The starting design was a nanobody modelled against AbiEi antitoxin, a transcriptional regulator from a type IV toxin-antitoxin system. It sat against the last helices of the target chain and the chain end, using all three CDR loops and several framework residues. Both the structures and the effects described here were computed; nothing was measured at the bench. Residues are numbered sequentially along each chain, so the nanobody numbers are not a standard antibody scheme.

Target sequence: MLDEAREGNMVCIRRGVYAKADQLADAMIDLNLVVPSGILCYFSAWNVHELTTSLPQSYHVAVKRGRKIVLPTYPLIELHHITDDLFEIGLEERLVSNYKIRIYDVERCVCDAVKYRNKIGQDVCAEIVKNYLSRPTRDISKLMDYANKLRVLSIIKKYLEIQL

Starting nanobody: EVQLVESGGGLVQAGGSLRLSCAASGFTISRYIMYWYRQAPGKEREWVAAISSGGSTLYADSVKGRFTISRDNSKNTVYLQMNSLKPEDTAVYYCNVNIPKYFLTDESYWGQGTQVTVSS

Folding the sequences together gives this model.
Amino acid sequence: MLDEAREGNMVCIRRGVYAKADQLADAMIDLNLVVPSGILCYFSAWNVHELTTSLPQSYHVAVKRGRKIVLPTYPLIELHHITDDLFEIGLEERLVSNYKIRIYDVERCVCDAVKYRNKIGQDVCAEIVKNYLSRPTRDISKLMDYANKLRVLSIIKKYLEIQL
Amino acid sequence: EVQLVESGGGLVQAGGSLRLSCAASGFTISRYIMYWYRQAPGKEREWVAAISSGGSTLYADSVKGRFTISRDNSKNTVYLQMNSLKPEDTAVYYCNVNIPKYFLTDESYWGQGTQVTVSS
């Protein structure tokens, strides 16, 4: 029940009652057409993993550096160009309503939040780290490994000093 | 001057136990998270365990239930009790701490390491 006209994708916003999973699956179909092999990241991934209550105004999608993509007017997409050696760190695939969604896992999400803490705000970054550390499913070995590869290990350790 | 000196490594049969010590000087261990890392030949150094200033402990999944990190603040020493050792635990084990130096910069200090060899 998305609008079939150009502005019809805004009908989903006006209705406001669609389930998050259904809305995400529909958006990923559109994103896969525009951004093949893209990975949901930053505010979009933080929101899906419920790491923060901040709502994204656009879909944040990671692509390999050097990819040239012509973006449509809708859905609103913010591209993030990631170097090849870092691009697949923490990549997971989830099945939502029979569609595969490519997204960074929670440990990569924490590393990304720490890396961009000055842009997103230290309060948002601290919220993400605190939420992550409270989870029984946390994987600190994975976090430390990713943090080392993403060159944020010293900063991750600072957040551990504060929150533990 | 900050120094970390590991000891207690050696050769042990699979299923055996060892206790590693990390004697610290030049700082007070109770104020910082103390880390154990290990490095097998040809591999990257990997995190093993941590103990926070408040005494909370964290472990890599590969060692949970077998290794125990602890400390004795009166001796300024951190320990790693390693039980049910496996050949894949063979590595040089390092003690590590990060200490603030100036403003937002931290300096990472490492010991020289102690060799643990687990035979089949």
């Amino acid at each position: 029940m998305l609008d079939e006209a150009r502005e019809g994708n805004m009908v989903c916003i006006r209705r406001g009652v669609y389930a998050k999973a259904d809305q995400l699956a529909d958006a990923m179909i559109d994103l896969n057409l525009v951004v093949p092999s893209g990975i949901l990241c930053y505010f979009s991934a933080w929101n899906v993993h419920e790491l923060t209550t901040s709502l994204p105004q656009s879909y944040h999608v990671a692509v390999k550096r050097g990819r040239k993509i012509v973006l449509p007017t809708y859905p609103l997409i913010e591209l993030h160009h990631i170097t090849d050696d870092l691009f697949e760190i923490g990549l997971e695939e989830r099945l939502v309503s029979n569609y595969k969604i490519r997204i960074y896992d929670v440990e990569r999400c924490v590393c990304d939040a720490v890396k961009y803490r000055n842009k997103i705000g230290q309060d948002v970054c601290a919220e993400i780290v605190k939420n992550y550390l409270s989870r029984p499913t946390r994987d600190i070995s994975k976090l430390m490994d990713y943090a080392n590869k993403l060159r944020v290990l010293s900063i991750i350790k600072k957040y551990l000093e504060i929150q533990l | 001057e900050v120094q970390l000196v590991e000891s207690g490594g050696g050769l042990v049969q699979a299923g055996g136990s060892l206790r590693l010590s990390c004697a610290a000087s030049g700082f007070t261990i109770s104020r910082y998270i103390m880390y154990w890392y290990r490095q097998a030949p040809g591999k990257e150094r990997e995190w093993v365990a941590a103990i926070s200033s408040g005494g909370s402990t964290l472990y890599a999944d590969s060692v949970k239930g077998r290794f125990t990190i602890s400390r004795d603040n009166s001796k300024n020493t951190v320990y790693l009790q390693m039980n049910s050792l496996k050949p894949e635990d063979t590595a040089v084990y390092y003690c590590n701490v990060n200490i603030p130096k100036y403003f937002l910069t931290d300096e990472s200090y490492w010991g020289q390491g102690t060799q643990v060899t687990v035979s089949s």

On the nanobody, Ile33 in CDR1 lay against target Glu161 and also hydrogen-bonded to it through its backbone. Tyr35, also in CDR1, covered target Met144 and Lys157. Framework Trp47 rested on target Ile140, Ser141 and Met144, while Leu58 at the edge of CDR2 touched Ile140 and Leu164, the last residue of the target chain. Ser52 in CDR2 also met Leu164. Two polar contacts converged on target Lys157, from framework Tyr37 and from Asn96 in CDR3. Less comfortably, binder Glu44 and Asp61 sat near target Asp145 and Asp139, acid beside acid.

Each candidate below carried one edit to the incumbent, meaning the best design up to that point.

The first candidate was Ile33Met, in CDR1. It was predicted to strengthen binding by a large margin and became the incumbent. Ile33 had touched only Glu161; Met33 reached target Leu160 as well, though the backbone hydrogen bond to Glu161 was no longer seen. Nearby, binder Ser52 gained a hydrogen bond to the backbone of Leu164. A likely reason is that methionine's longer, flexible side chain could cover more of the greasy surface at Leu160.

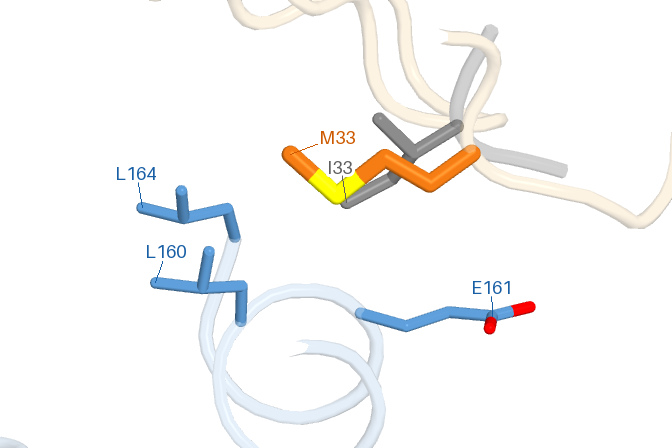
Close-up of Ile33Met with target Leu160, Glu161 and Leu164; the old side chain is gray, the new one orange and the target's residues blue. The close-ups each come from a single predicted structure, whose polar contacts are dashed; the text follows the consensus of the predictions, so the two can differ.

Next came Asp106Tyr, in CDR3. This edit was predicted to weaken binding greatly, so the incumbent stayed. Asp106 had formed a salt bridge with target Lys158, and with tyrosine there the modelling could not settle on a trustworthy placement. Tyrosine carries no negative charge to pair with the lysine, which probably contributed.

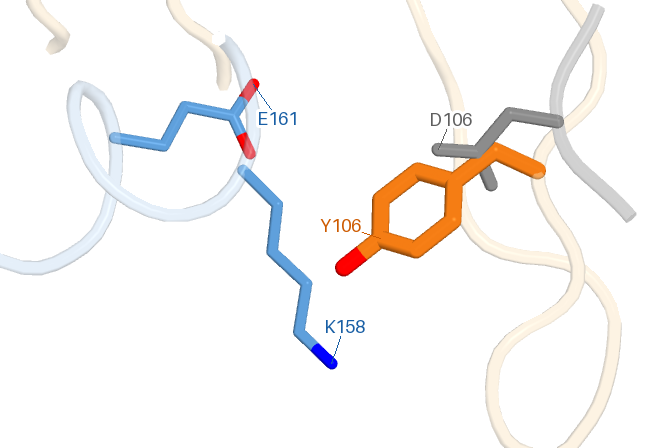
Close-up of Asp106Tyr with target Lys158 and Glu161.

Another CDR3 candidate carried Asn96Met. Binding was predicted to weaken greatly, and the edit was dropped. Asn96 had hydrogen-bonded to target Lys157; the methionine version gave no pose worth relying on. The plausible explanation is polarity, since methionine's side chain is a poor substitute for asparagine's amide beside a charged lysine.

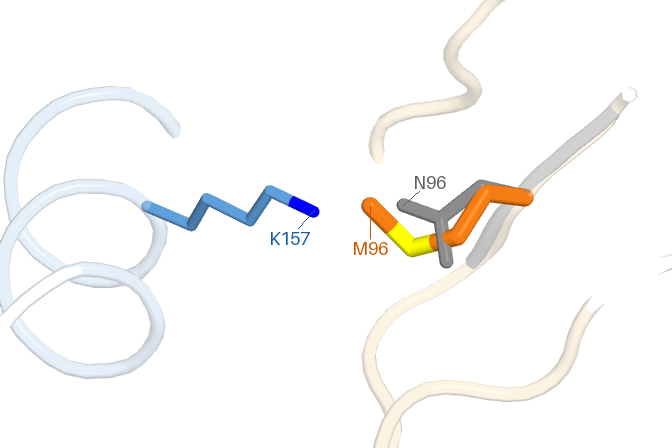
Close-up of Asn96Met, with the variant laid onto the earlier design's pose, and target Lys157.

Gly54Arg put a long, charged side chain into CDR2. It was predicted to strengthen binding, and it was carried forward on top of Met33. Gly54 had made no steady contact with the target, whereas Arg54 hydrogen-bonded to the backbone of Leu164. Around it, Ser53 gained a hydrogen bond to target Glu161, Ser56 came to rest on Leu164, and Met33 showed a backbone hydrogen bond to Glu161. Glycine has no side chain to offer, so the new arginine contact probably accounts for part of the gain.

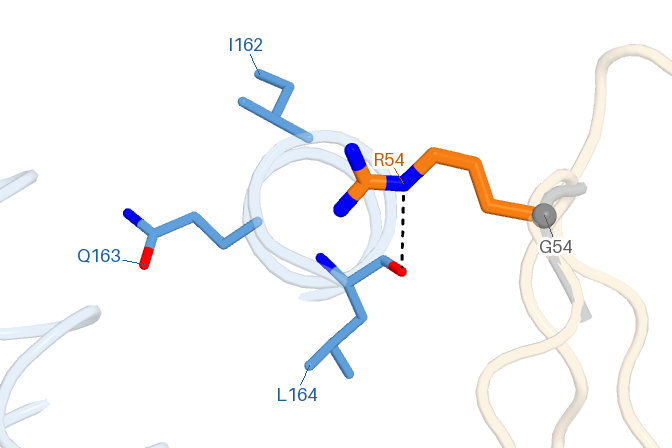
Close-up of Gly54Arg with target Ile162, Gln163 and Leu164.

Met33Ile then returned CDR1 to its original residue while keeping Arg54. This candidate was predicted to weaken binding, so Met33 stayed in the incumbent. Ile33 kept its backbone hydrogen bond and its contact with Glu161 but lost the reach to Leu160. The Ser53 hydrogen bond to Glu161 and the Ser56 contact with Leu164 went too. This agrees with the earlier inference that the longer side chain suits the Leu160 surface better.

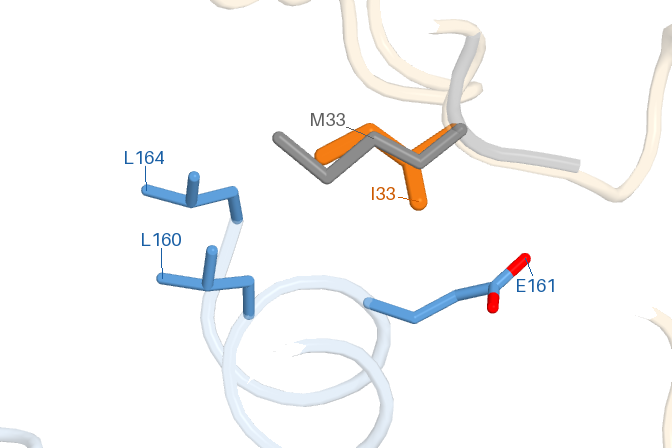
Close-up of Met33Ile with target Leu160, Glu161 and Leu164.

In CDR3, Asn98Asp was predicted to leave binding about unchanged, and the incumbent was kept. Asn98 had made only marginal contact with target Ser154 and Lys157, while Asp98 formed a salt bridge with Lys157. Against that, the hydrogen bonds from Met33 and Ser53 to Glu161 disappeared. The new charge pair may simply have been offset by those losses.

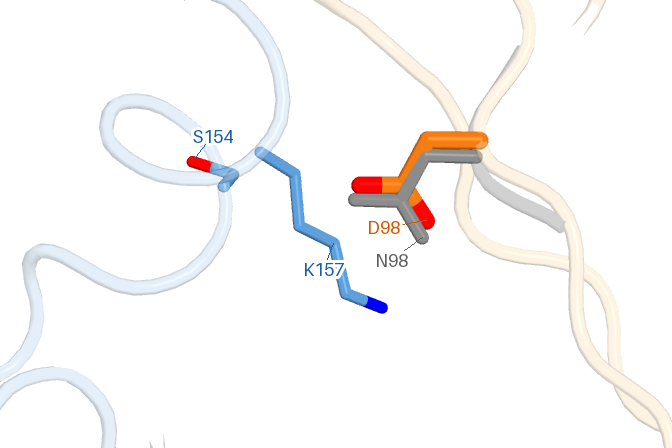
Close-up of Asn98Asp with target Ser154 and Lys157.

The edit Leu58Gly stripped a side chain from the edge of CDR2. It was predicted to weaken binding greatly and was not kept. Leu58 had covered target Ile140 and Leu164, and without it no dependable pose emerged. Glycine has nothing with which to fill that hydrophobic patch, which is the likeliest reason.

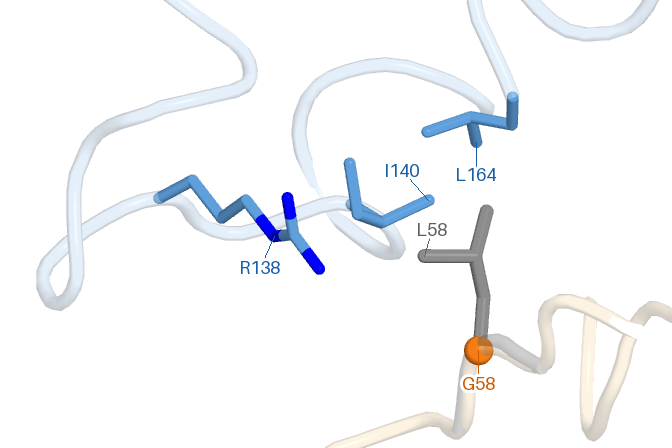
Close-up of Leu58Gly, with the variant laid onto the earlier design's pose, and target Arg138, Ile140 and Leu164.

Arg31Lys, in CDR1, swapped one positive residue for another. Predicted binding was essentially level with the incumbent, which stayed in place. Both side chains were only loosely near target Glu161. Asp106 no longer rested against Lys158 in this model, but the contacts do not explain why that mattered so little.

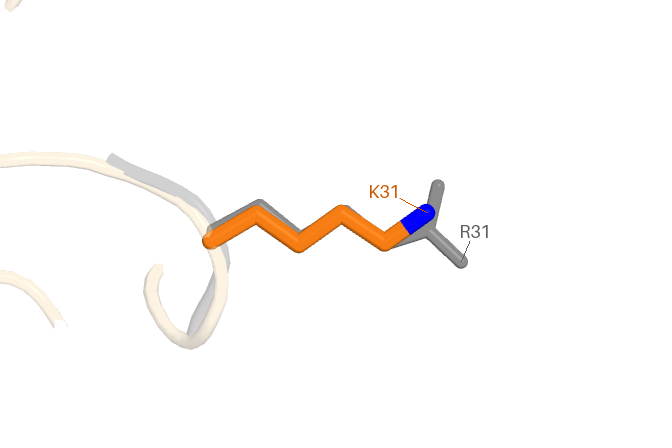
Close-up of Arg31Lys, with no target residue close enough to be drawn.

Arg54Asn tested the CDR2 arginine with a shorter polar residue. The change was predicted to weaken binding by a large margin, and Arg54 was retained. Asn54 still hydrogen-bonded to the backbone of Leu164, so that contact alone cannot explain the result. What vanished was the support around it: Ser52 lost its hydrogen bond and its packing at Leu164, and Ser56 lost its hydrogen bond there. Asparagine's smaller, uncharged side chain may have held the chain end less well.

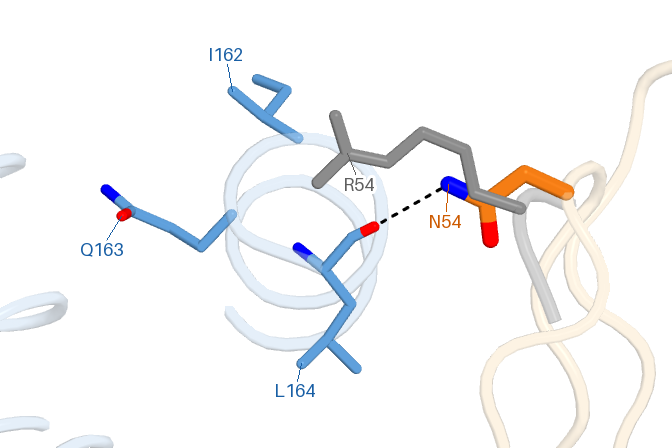
Close-up of Arg54Asn with target Ile162, Gln163 and Leu164.

Tyr35Lys placed a positive charge in the middle of CDR1's contact surface. It was predicted to weaken binding greatly, and the incumbent was unchanged. Tyr35 had lain over target Met144 and Lys157. With lysine the nanobody was modelled in a different pose, where Lys35 formed a salt bridge with target Asp30 and hydrogen-bonded to the backbone of Asp26. Repulsion between Lys35 and Lys157 would fit with the original site being abandoned.

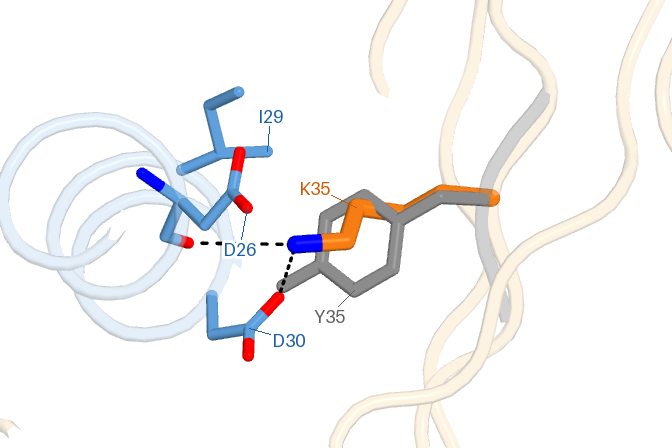
Close-up of Tyr35Lys, with the old binder laid onto the new pose, and target Asp26, Ile29 and Asp30.

With Ser52Lys, a small CDR2 residue became a long, charged one. Binding was predicted to weaken greatly, so Ser52 remained. That serine had both hydrogen-bonded to the backbone of Leu164 and rested against the residue; the lysine version yielded no convincing pose. Size is a reasonable suspect, since lysine is much bulkier than serine and this spot already lay close to the target.

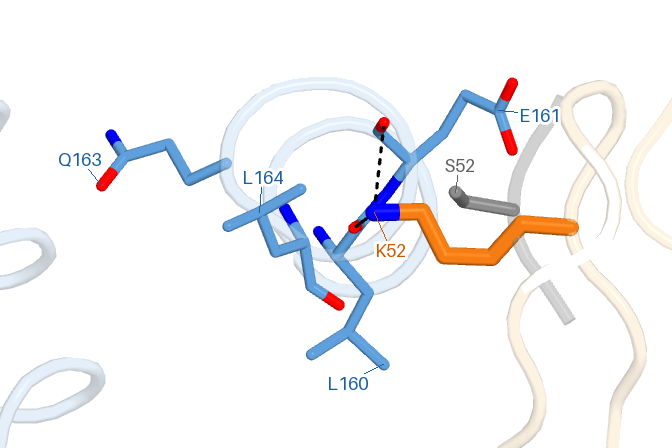
Close-up of Ser52Lys with target Leu160, Glu161, Gln163 and Leu164.

Tyr35Thr shrank the same CDR1 position that lysine had occupied. It, too, was predicted to weaken binding greatly and was set aside. Thr35 made only glancing contact with Lys157 and none with Met144. Leu58 picked up Leu160, and Ser53 gained a backbone hydrogen bond to Glu161, but Met33 lost its own, and Ser52 let go of Leu164. Threonine is probably too small to replace the broad surface of tyrosine.

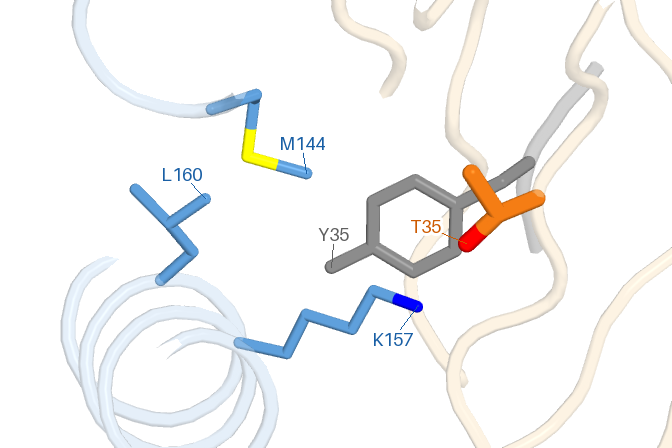
Close-up of Tyr35Thr with target Met144, Lys157 and Leu160.

Tyr35Asp offered target Lys157 an opposite charge instead. The candidate was predicted to weaken binding, though not by the large margin seen with lysine or threonine, and Tyr35 stayed. Asp35 did form a salt bridge with Lys157, and Met33, Ser53 and Asp106 each gained a contact. However, the cover over Met144 was gone, as were the Met33 backbone hydrogen bond to Glu161 and both Ser52 contacts with Leu164. The charge pair apparently did not make up for the lost aromatic surface.

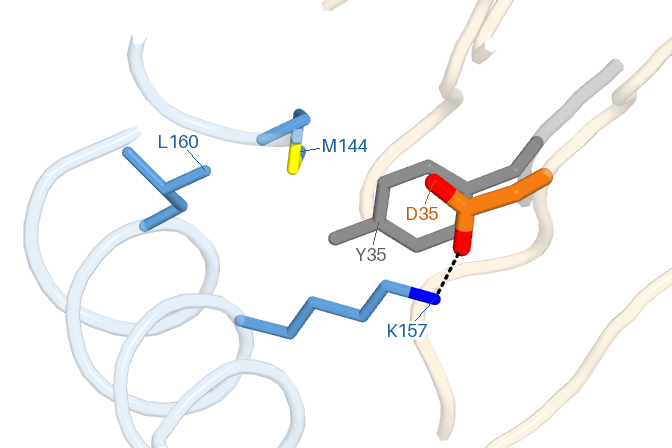
Close-up of Tyr35Asp with target Met144, Lys157 and Leu160.

Asp106Gln, back in CDR3, kept a polar side chain but removed the charge. It was predicted to weaken binding, and the incumbent held. Asp106 had rested on Lys158 and formed a salt bridge with it; Gln106 only grazed Lys158 and Ser154. The hydrogen bonds from Met33 and Ser53 to Glu161 were also lost. A neutral amide cannot form a salt bridge, which probably explains part of the drop.

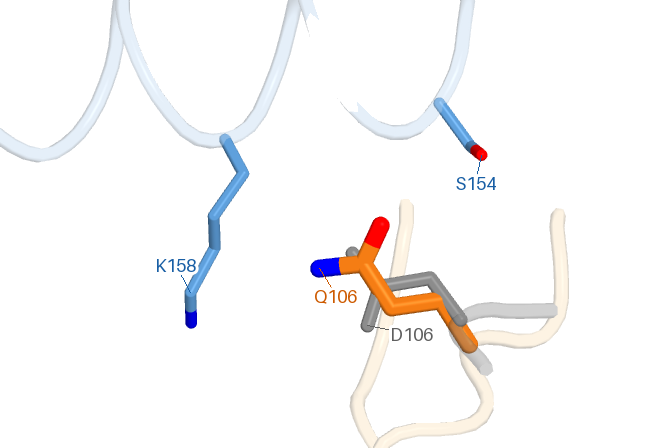
Close-up of Asp106Gln with target Ser154 and Lys158.

Leu58Phe enlarged the hydrophobic residue beside CDR2. This was predicted to weaken binding, so leucine was kept. Phe58 still covered Ile140 and Leu164, but its neighbors shifted: Tyr35 left Met144 for Glu161, Trp47 lost Ile140, and Met33 lost its backbone hydrogen bond. Asp61 gained a backbone hydrogen bond to Ser141. The larger ring may have crowded the residues around it.

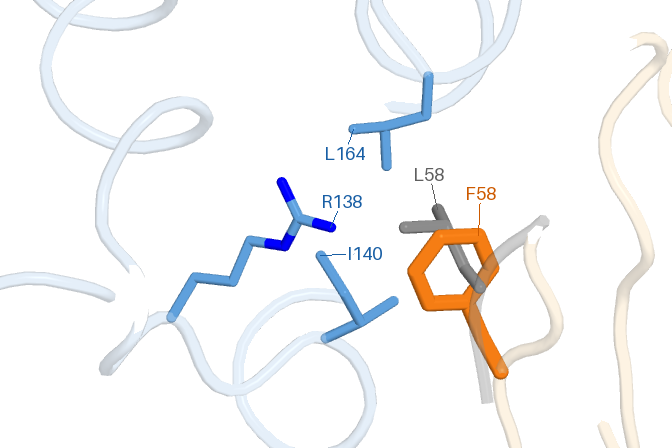
Close-up of Leu58Phe with target Arg138, Ile140 and Leu164.

Asp106Tyr was then tried again, this time with Arg54 present. It was once more predicted to weaken binding greatly, and Asp106 remained. This time there was a pose to read: Tyr106 lay against target Ser154 and Lys158, and Tyr37 gained contact with Lys157. Yet the salt bridge was gone, along with the Met33 and Ser53 hydrogen bonds to Glu161 and the Ser56 contact with Leu164. Added aromatic contact evidently did not replace the lost charge pairing.

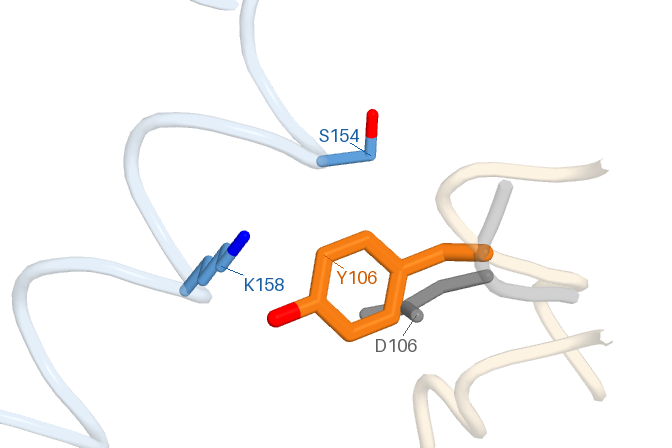
Close-up of Asp106Tyr, in the design carrying Arg54, with target Ser154 and Lys158.

Tyr35Gln put a neutral, polar side chain at the CDR1 position. It was predicted to weaken binding greatly and was not adopted. Where Tyr35 had covered Met144 and Lys157, the glutamine version produced no placement that could be trusted. Glutamine lacks tyrosine's aromatic ring, a likely handicap against this surface.

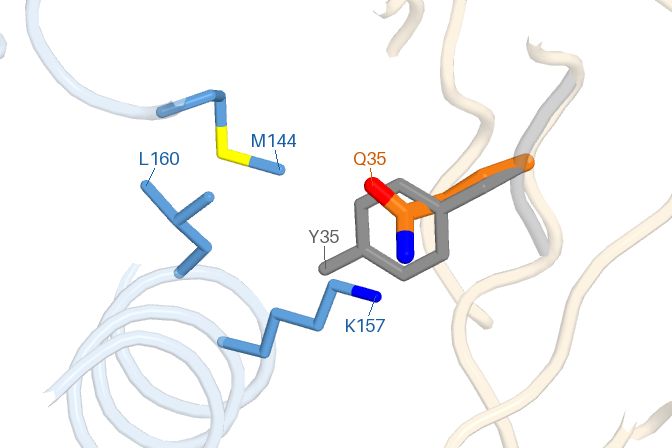
Close-up of Tyr35Gln, with the variant laid onto the earlier design's pose, and target Met144, Lys157 and Leu160.

The best design overall was therefore the starting nanobody with Ile33Met and Gly54Arg. It was predicted to bind far more strongly than the start, although confidence in its modelled interface was only moderate.

Final nanobody: EVQLVESGGGLVQAGGSLRLSCAASGFTISRYMMYWYRQAPGKEREWVAAISSRGSTLYADSVKGRFTISRDNSKNTVYLQMNSLKPEDTAVYYCNVNIPKYFLTDESYWGQGTQVTVSS

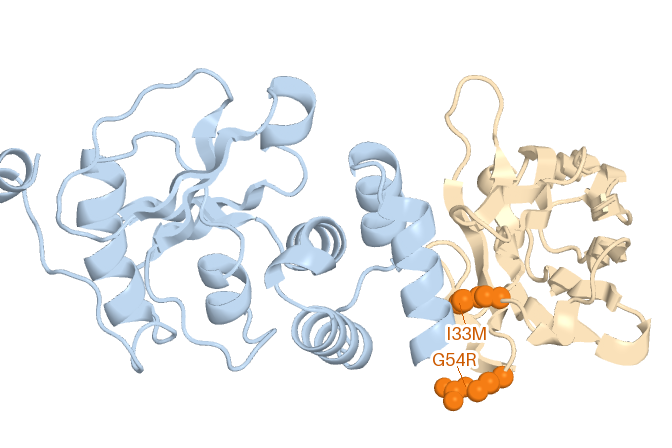
The whole final complex, with the target pale blue, the binder pale orange, and the side chains that differ from the start shown as orange spheres.

For this target, the predictions favor a binder that combines hydrophobic cover with a few well-placed polar groups. Position 35 wants tyrosine over Met144 and Lys157: lysine, threonine, aspartate and glutamine all lost ground, even when aspartate gained a salt bridge. Position 33 favors methionine, whose reach to Leu160 was preferred over isoleucine both before and after Arg54 arrived. Position 58 needs a hydrophobic side chain of about leucine's size, since glycine left a gap and phenylalanine came with disrupted neighbors.

At the chain end, Leu164 is best met by a small serine at 52 and a long arginine at 54. Asparagine at 54 kept the hydrogen bond but still fared much worse, so the whole cluster of contacts seems to matter more than any single one. In CDR3, the predictions favor a negative charge at 106 facing Lys158, and asparagine rather than methionine at 96 facing Lys157. Positions 31 and 98 look tolerant of the one change tried at each.

What to avoid is a positive charge facing Lys157, loss of the acid opposite Lys158, and bulk at position 52. Trp47, Tyr37, Ser53 and Ser56 also make contacts in the final model, but none was edited, so their importance remains an inference. The same goes for Asp61, still close to target Asp139: relieving that acid-acid pairing is a reasonable idea that these candidates never tested.